Side-chain preferences of an antibody Fv modelled against nucleoside 2-deoxyribosyltransferase

The Fv covers a surface of nucleoside 2-deoxyribosyltransferase formed mainly by a helix near the amino terminus, a short strand and the loop that follows that strand. The surface mixes charged, aromatic and aliphatic side chains. All structures here are generated by a model, and all effects on binding are predicted by scoring them, not measured.

Target sequence: MSKIFIICPVRNASEESNAYIRGYVERLEERGHKVHWPMRDTKQDDPTGGLMVCRDNFEAILAADEVHIFWDPESRGSRFDGGMLFALLRLGYRKKIVFINDVRPTPGKSFENIFLAIAGGFDLSR

Starting design: VH: EVQLVESGGGLVQPGGSLRLSCAASGFTFRIYRMNWVRQAPGKGLEWVGQIKLKLESYTTHYAESVKGRFTISRDDSKNSLYLQMNSLKTEDTAVYYCARAEPPDGGSDYWGQGTTVTVSS VL: DIVMTQTPLSLSVTPGQPASISCKSSQSLLSYQGKIRLNWVLQKPGQSPQRLIYEVGNLASGVPDRFSGSGSGTDFTLKISRVEAEDVGVYYCMQTLENTTFGQGTKLEIK

This is the structural model for those sequences.
Amino acid sequence: MSKIFIICPVRNASEESNAYIRGYVERLEERGHKVHWPMRDTKQDDPTGGLMVCRDNFEAILAADEVHIFWDPESRGSRFDGGMLFALLRLGYRKKIVFINDVRPTPGKSFENIFLAIAGGFDLSR
Amino acid sequence: EVQLVESGGGLVQPGGSLRLSCAASGFTFRIYRMNWVRQAPGKGLEWVGQIKLKLESYTTHYAESVKGRFTISRDDSKNSLYLQMNSLKTEDTAVYYCARAEPPDGGSDYWGQGTTVTVSS
Amino acid sequence: DIVMTQTPLSLSVTPGQPASISCKSSQSLLSYQGKIRLNWVLQKPGQSPQRLIYEVGNLASGVPDRFSGSGSGTDFTLKISRVEAEDVGVYYCMQTLENTTFGQGTKLEIK
């Protein structure tokens, strides 16, 4: 049993991406994992303009053993969550990184290249 | 219960065309990639091609041996997978299986019973 | 295409004895996401294929723990610790890194 946080689009998530991620989460939970899926598990009605959503997601990432990523480059929330994950890894927290969709390297600099390197074993904490 | 049922096989002459169907039930069809795999009489398994999800723009990939002659499509509203086979050759004679694949990195996990295609004069 | 080469192509085993099947790929099966996309499939006589093992060593649902998979890089192995009569059939290794290719198959028979 692992505690797993899902980085994924929420606000502008398509019906297709939600169905895909739901199926993935269900398979993880059938295997006995405890999953935090922000669409389902983070209270999205946030009168603070997003502060509570981000704080709650941070606490869930901090508690997780693994972070699984459905990467959508158009998702601003995913980039923010990715930044929080990066900071924790830099500080020496151990999180296993798993991709839920096909993510390939890009030319130049990108979030894709960063998280692929980390998933491939780059030790961000030194 | 996951079920995949192929149909549409039969006897066809070289140069002919045939369309195979695969009816899916017992799972959420639209979130699985789908493969066609064939097996010539007395031979091993040979992958034919794959169609990905709507989320993945229904991208298709084909084995070199069938590229340009075969077309894979799916209808998520009917839980159905299709294989259009054109310019058939005697070496296309095989049992054709449909199989689902758990994305992004799963191999085919459930297979149908197969449908037989015979290409001969 | 990635070529998958199995040895042996045929294997005859006394019940209760171990069996081992080797599979070699023409290139590394490591994906950009750090997963090794190597699977094992069994086709029993008169039946459709069924998945045994995914991602090198993970048993598919319902597969007995006498089956195991191992390997890295380009060299992979399927082992059966104690062969039973129900294990008869043809075993294929299968890569899913670039399209899909199968090994030639290994026919397992009981002596």

Numbering is sequential along each chain. Binder residues are marked heavy-chain or light-chain.

1. The first mutant changes light-chain Lys35 to Arg in CDR-L1, where the lysine only grazes target Val98. The substitution is predicted to be neutral, and the starting design remains the running best. Arginine keeps the charge and hydrogen-bonds to the backbone of target Phe99, without evident gain.

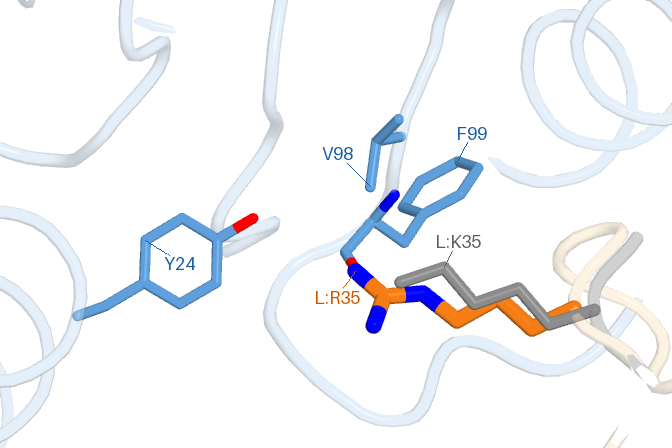
Light-chain Lys35 (gray) to Arg (orange), with target Tyr24, Val98 and Phe99 (blue). Only one of the repeated predictions is pictured each time, with dashes for its possible hydrogen bonds; the description keeps to bonds found in a majority of the models.

2. This mutant combines heavy-chain Glu56 to Asp in CDR-H2, heavy-chain Ala101 to Glu and Pro104 to Gly in CDR-H3, and light-chain Lys35 to Arg. Beforehand, the glutamate lies near the like-charged target Asp102, the alanine has no stable contact, the proline rests against target Ile100 and Asn101, and the lysine grazes target Val98. The combination is favored by the calculation and becomes the running best. The glycine backbone hydrogen-bonds to target Tyr20, while the arginine meets target Val98 and bonds to target Tyr24 and the Phe99 backbone. Neither new acid makes a lasting contact, but heavy-chain Asp105 now pairs with target Arg31. A resettled loop and reduced repulsion may both contribute, although their shares cannot be separated here.

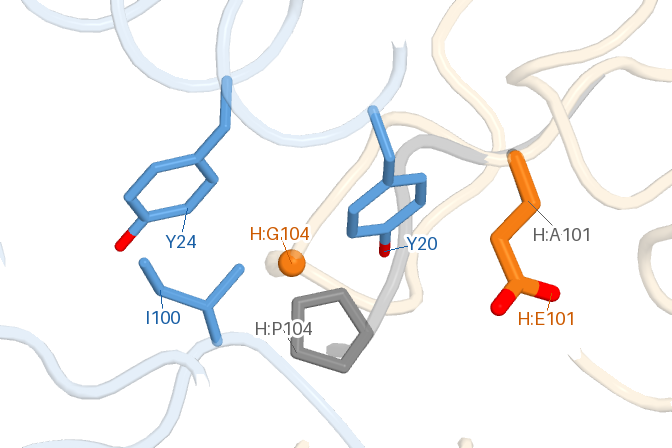
Heavy-chain Pro104 to Gly and Ala101 to Glu, with the old binder laid onto the new pose beside target Tyr20, Tyr24 and Ile100.

3. Heavy-chain Lys54 to His replaces a CDR-H2 residue that lies against target Glu16 and forms a salt bridge with it. The change is predicted to be tolerated, but is not carried forward. Histidine preserves the packing and offers a hydrogen bond, which may compensate for the lost ion pair.

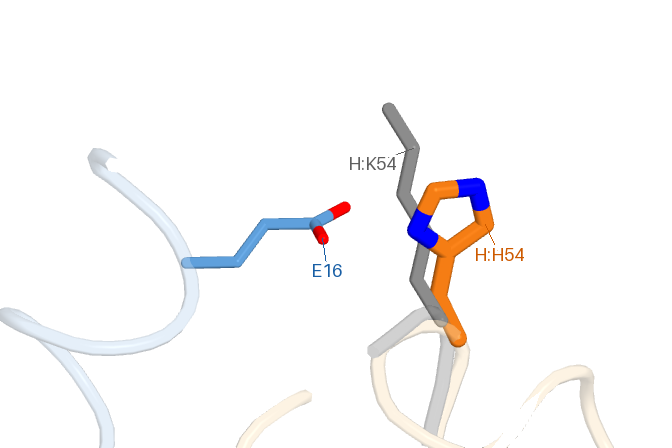
Heavy-chain Lys54 to His, with target Glu16.

4. In CDR-H1, heavy-chain Ile31 to Val shortens a side chain that sits against target Ala19 and Tyr20. The mutant is inferior to the running best by the score. Valine touches the same residues, so the contacts do not explain the loss, though the smaller side chain may fit less snugly.

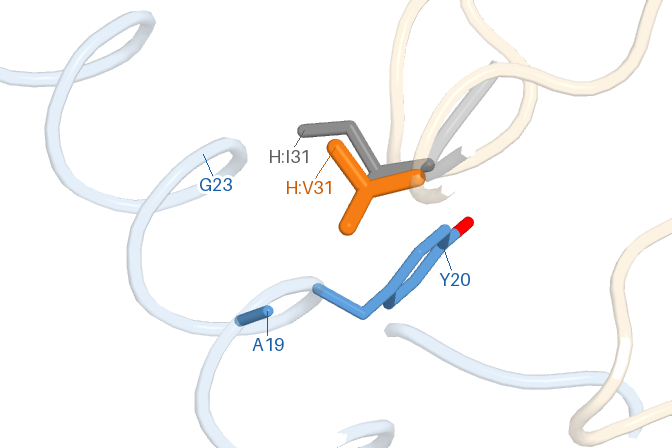
Heavy-chain Ile31 to Val, with target Ala19, Tyr20 and Gly23.

5. Light-chain Tyr54 to Lys alters a framework residue that lies along target Arg31 and hydrogen-bonds to it. This is predicted to weaken binding greatly. Lysine sets a positive charge beside that arginine, whose salt bridge to heavy-chain Asp105 also disappears. Repulsion in place of a complementary contact is the likely cause.

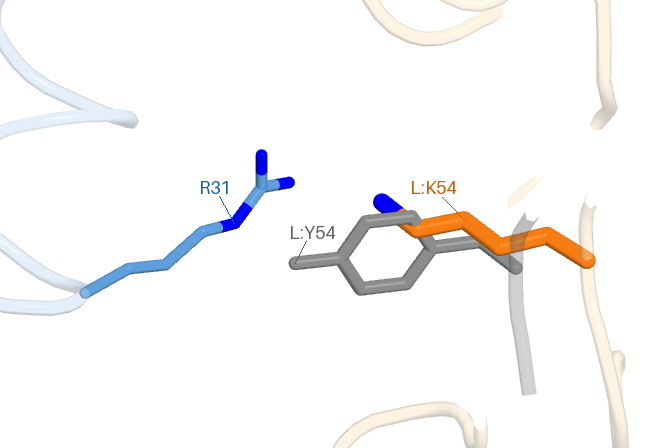
Light-chain Tyr54 to Lys, with target Arg31.

6. Heavy-chain Leu55 to Phe (CDR-H2) and Gly104 to Pro accompany light-chain Arg35 to Asn and Val56 to Asp (CDR-L2). The leucine contacts target Glu16 and Tyr20, the glycine bonds to that tyrosine, the arginine engages target Tyr24, Val98 and Phe99, and the valine has no consistent partner. The calculation strongly disfavors the mutant. Phenylalanine additionally reaches target Ser17 and Phe70, and proline meets target Tyr24, but neither new light-chain residue holds a contact. The lost glycine and arginine hydrogen bonds plausibly outweigh the added packing, though no single cause is isolated.

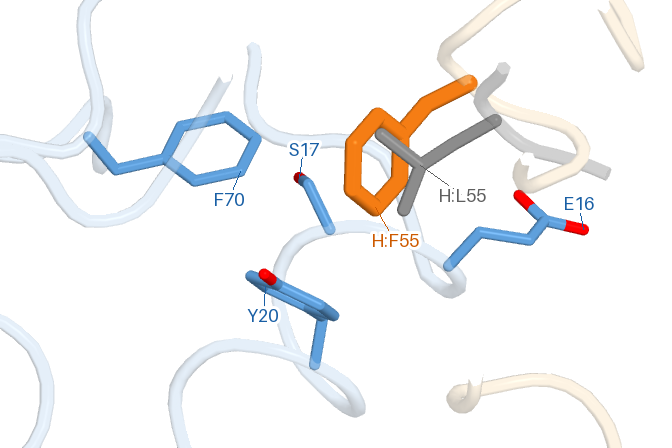
Heavy-chain Leu55 to Phe, with target Glu16, Ser17, Tyr20 and Phe70.

7. Heavy-chain Asp105 to Val changes a CDR-H3 residue that forms a salt bridge with target Arg31. The substitution is predicted to be advantageous and joins the running best. Valine only brushes target Tyr24 and Arg31, so the contacts offer no clear explanation. Possibly the salt bridge does not repay the cost of stripping water from the aspartate.

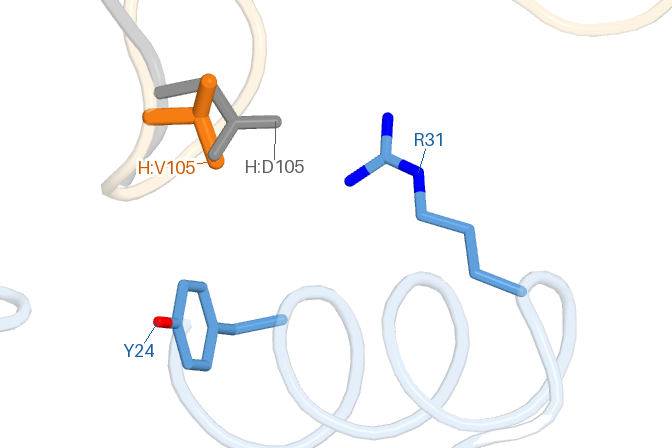
Heavy-chain Asp105 to Val, with target Tyr24 and Arg31.

8. Heavy-chain Leu55 to Phe is now made alone, with the leucine lying against target Glu16, Ser17 and Tyr20. The predicted effect is neutral, and leucine stays. The ring gains target Phe70 but gives up Ser17, suggesting that either hydrophobic side chain covers this patch adequately.

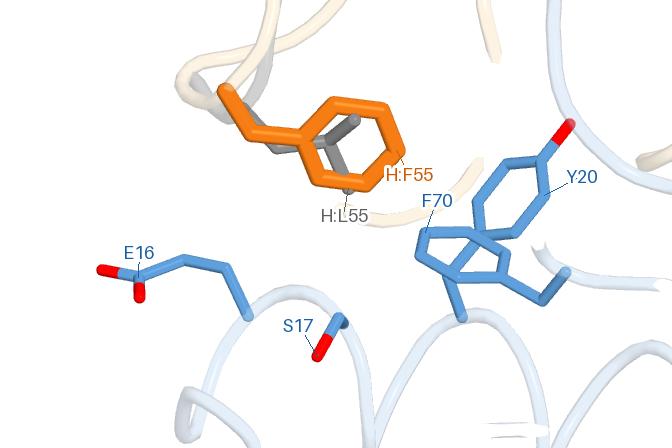
Heavy-chain Leu55 to Phe, beside target Glu16, Ser17, Tyr20 and Phe70.

9. Heavy-chain Gly104 to Pro restores the starting residue where the glycine backbone bonds to target Tyr20. The reversion is predicted to be deleterious. Proline contacts target Tyr24 and Ile100, but the hydrogen bond is lost, as is a salt bridge between heavy-chain Asp109 and target Arg27. With its rigid ring and no amide hydrogen, proline probably cannot support the same loop arrangement.

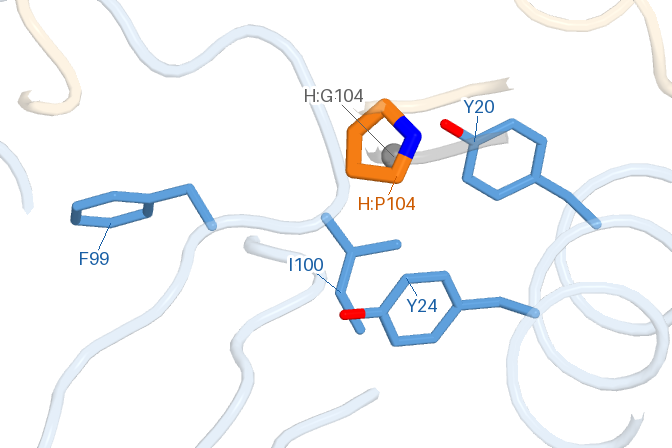
Heavy-chain Gly104 to Pro, with target Tyr20, Tyr24, Phe99 and Ile100.

10. Heavy-chain Tyr32 to Trp and Arg33 to Asn (CDR-H1) are combined with heavy-chain Asp109 to Tyr (CDR-H3) and light-chain Gln33 to Asp (CDR-L1). The original tyrosine skims target Arg27, the arginine and aspartate pair with target Asp102 and Arg27 respectively, and the glutamine bonds to the backbone of target Phe99 and Val103. The mutant is far inferior by the score. It cannot be placed reliably on the target, so its contacts are unknown, but the removal of salt bridges is a plausible cause.

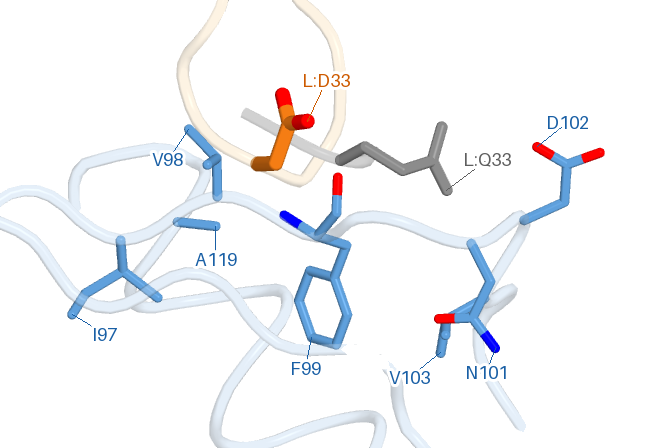
Light-chain Gln33 to Asp, with the mutant laid onto the earlier pose beside target Ile97, Val98, Phe99, Asn101, Asp102, Val103 and Ala119.

11. Light-chain Gly34 to Ile adds a side chain in CDR-L1, where glycine lightly touches target Ile97, Val98 and Ala119. The calculation disfavors it. Isoleucine settles against target Ala119 and Gly120, but light-chain Gln33 loses its bonds to target Phe99 and Val103, and light-chain Arg35 leaves target Val98. The added bulk appears to displace its neighbors.

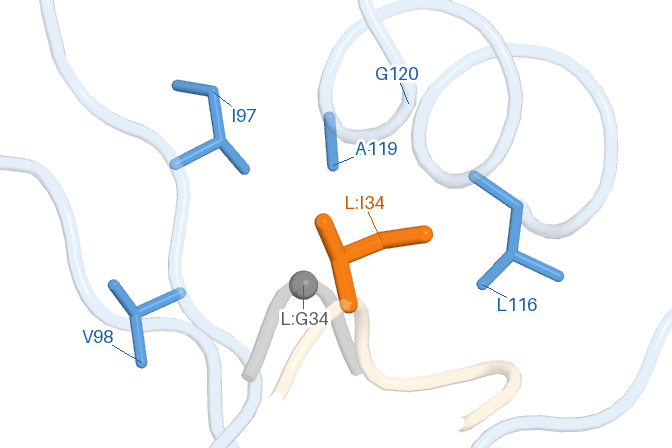
Light-chain Gly34 to Ile, with target Ile97, Val98, Leu116, Ala119 and Gly120.

12. This mutant carries heavy-chain Arg33 to Thr, heavy-chain Arg100 to Tyr and Glu102 to Asp (both CDR-H3), and light-chain Leu30 to Tyr (CDR-L1). In that order, the old residues pair with target Asp102, sit near the like-charged target Arg27, bridge target Arg27 and Arg31, and graze target Gly120. The set is predicted to be severely damaging. No trustworthy placement emerges, so it is only an inference that disturbed ion pairs outweigh any relief of repulsion.

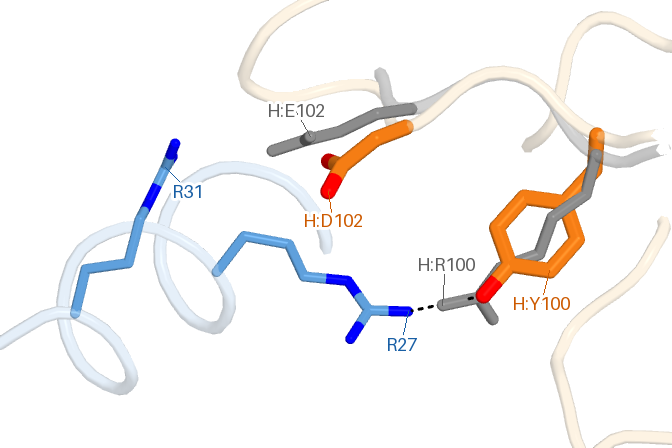
Heavy-chain Glu102 to Asp and Arg100 to Tyr, with target Arg27 and Arg31.

13. Heavy-chain Arg100 to Gln and Asp109 to Tyr come with light-chain Gln33 to Arg and Arg35 to Gln. The old heavy-chain residues face target Arg27, as like charge and salt-bridge partner respectively, while the light-chain pair holds target Tyr24, Val98, Phe99 and Val103. Binding is predicted to weaken sharply. The modelled complex is again uncertain, although disruption at both helix and strand could account for the result.

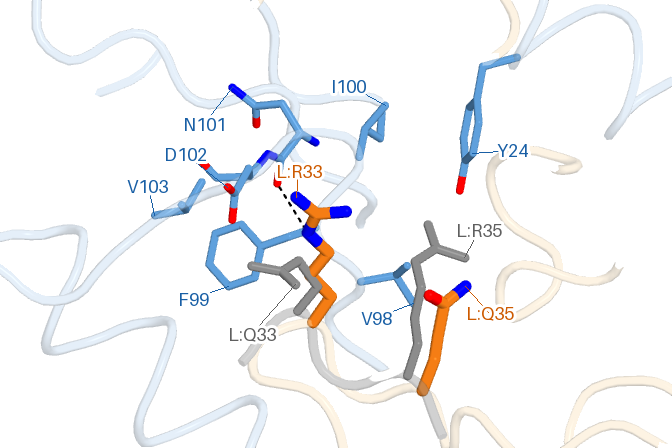
Light-chain Gln33 to Arg and Arg35 to Gln, with target Tyr24 and Val98 through Val103.

14. Heavy-chain Arg33 to Asn, on its own, replaces a salt-bridge partner of target Asp102. This mutant is strongly disfavored by the calculation. Asparagine makes no persistent contact, presumably because it lacks both the reach and the charge, and a new hydrogen bond from light-chain Gln33 to the same aspartate does not compensate. Loss of this arginine may therefore contribute to the outcomes of mutants 10 and 12.

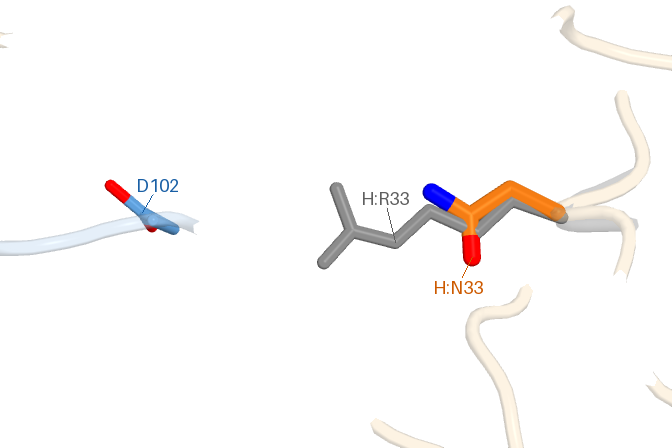
Heavy-chain Arg33 to Asn, with target Asp102.

15. Heavy-chain Arg30 to Lys (CDR-H1), Arg33 to Gly and Glu102 to Gly are made with light-chain Leu30 to Phe. The first arginine skims target Glu15, Glu16 and Ala19, the second pairs with target Asp102, the glutamate bridges target Arg27 and Arg31, and the leucine grazes target Gly120. Together they are predicted to be highly deleterious. Lysine brushes target Ala19 and phenylalanine rests on target Gly120, but the glycines cannot form salt bridges, which probably dominates the result.

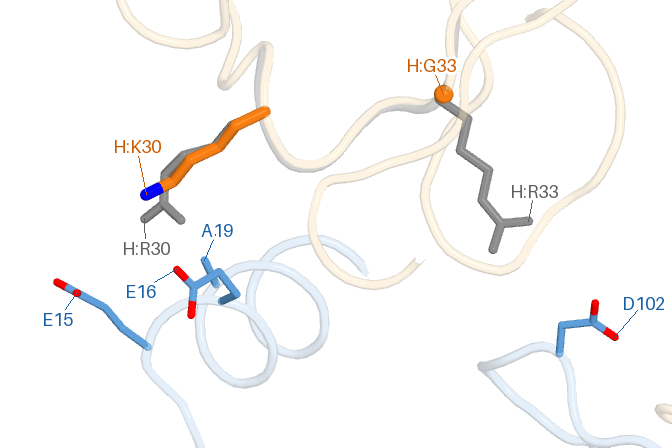
Heavy-chain Arg30 to Lys and Arg33 to Gly, with target Glu15, Glu16, Ala19 and Asp102.

The best design overall is mutant 7, which is far superior to the start by the score and has a confidently predicted interface. It carries heavy-chain Glu56 to Asp, Ala101 to Glu, Pro104 to Gly and Asp105 to Val, together with light-chain Lys35 to Arg.

Final design: VH: EVQLVESGGGLVQPGGSLRLSCAASGFTFRIYRMNWVRQAPGKGLEWVGQIKLKLDSYTTHYAESVKGRFTISRDDSKNSLYLQMNSLKTEDTAVYYCAREEPGVGGSDYWGQGTTVTVSS VL: DIVMTQTPLSLSVTPGQPASISCKSSQSLLSYQGRIRLNWVLQKPGQSPQRLIYEVGNLASGVPDRFSGSGSGTDFTLKISRVEAEDVGVYYCMQTLENTTFGQGTKLEIK

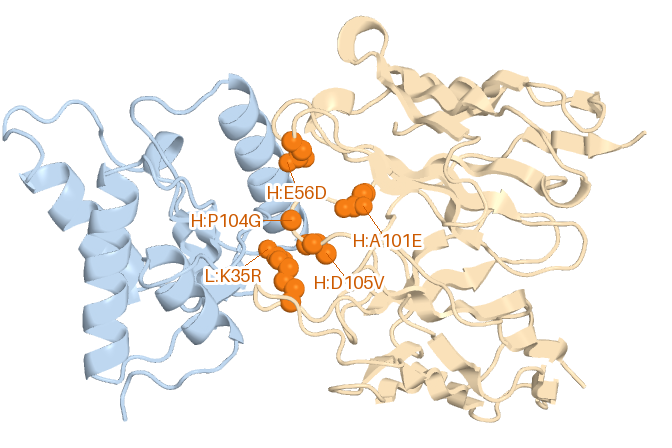
The final complex, with the target pale blue, the binder pale orange and side chains that differ from the start as orange spheres.

Against this target, the predictions favor arginine at heavy-chain 33 to pair with target Asp102, and tyrosine at light-chain 54 to meet target Arg31. Along the helix they prefer isoleucine to valine at heavy-chain 31, glycine to proline at heavy-chain 104, and valine to aspartate at heavy-chain 105. Heavy-chain 54 accepts lysine or histidine, and heavy-chain 55 leucine or phenylalanine. Acids at heavy-chain 102 and 109 complement the target's helical arginines, and light-chain Gln33 and Arg35 hydrogen-bond to its strand, although these residues are removed only in combined mutants. The calculations argue against leaving heavy-chain 33 short and uncharged, placing a positive charge at light-chain 54, or adding bulk at light-chain 34.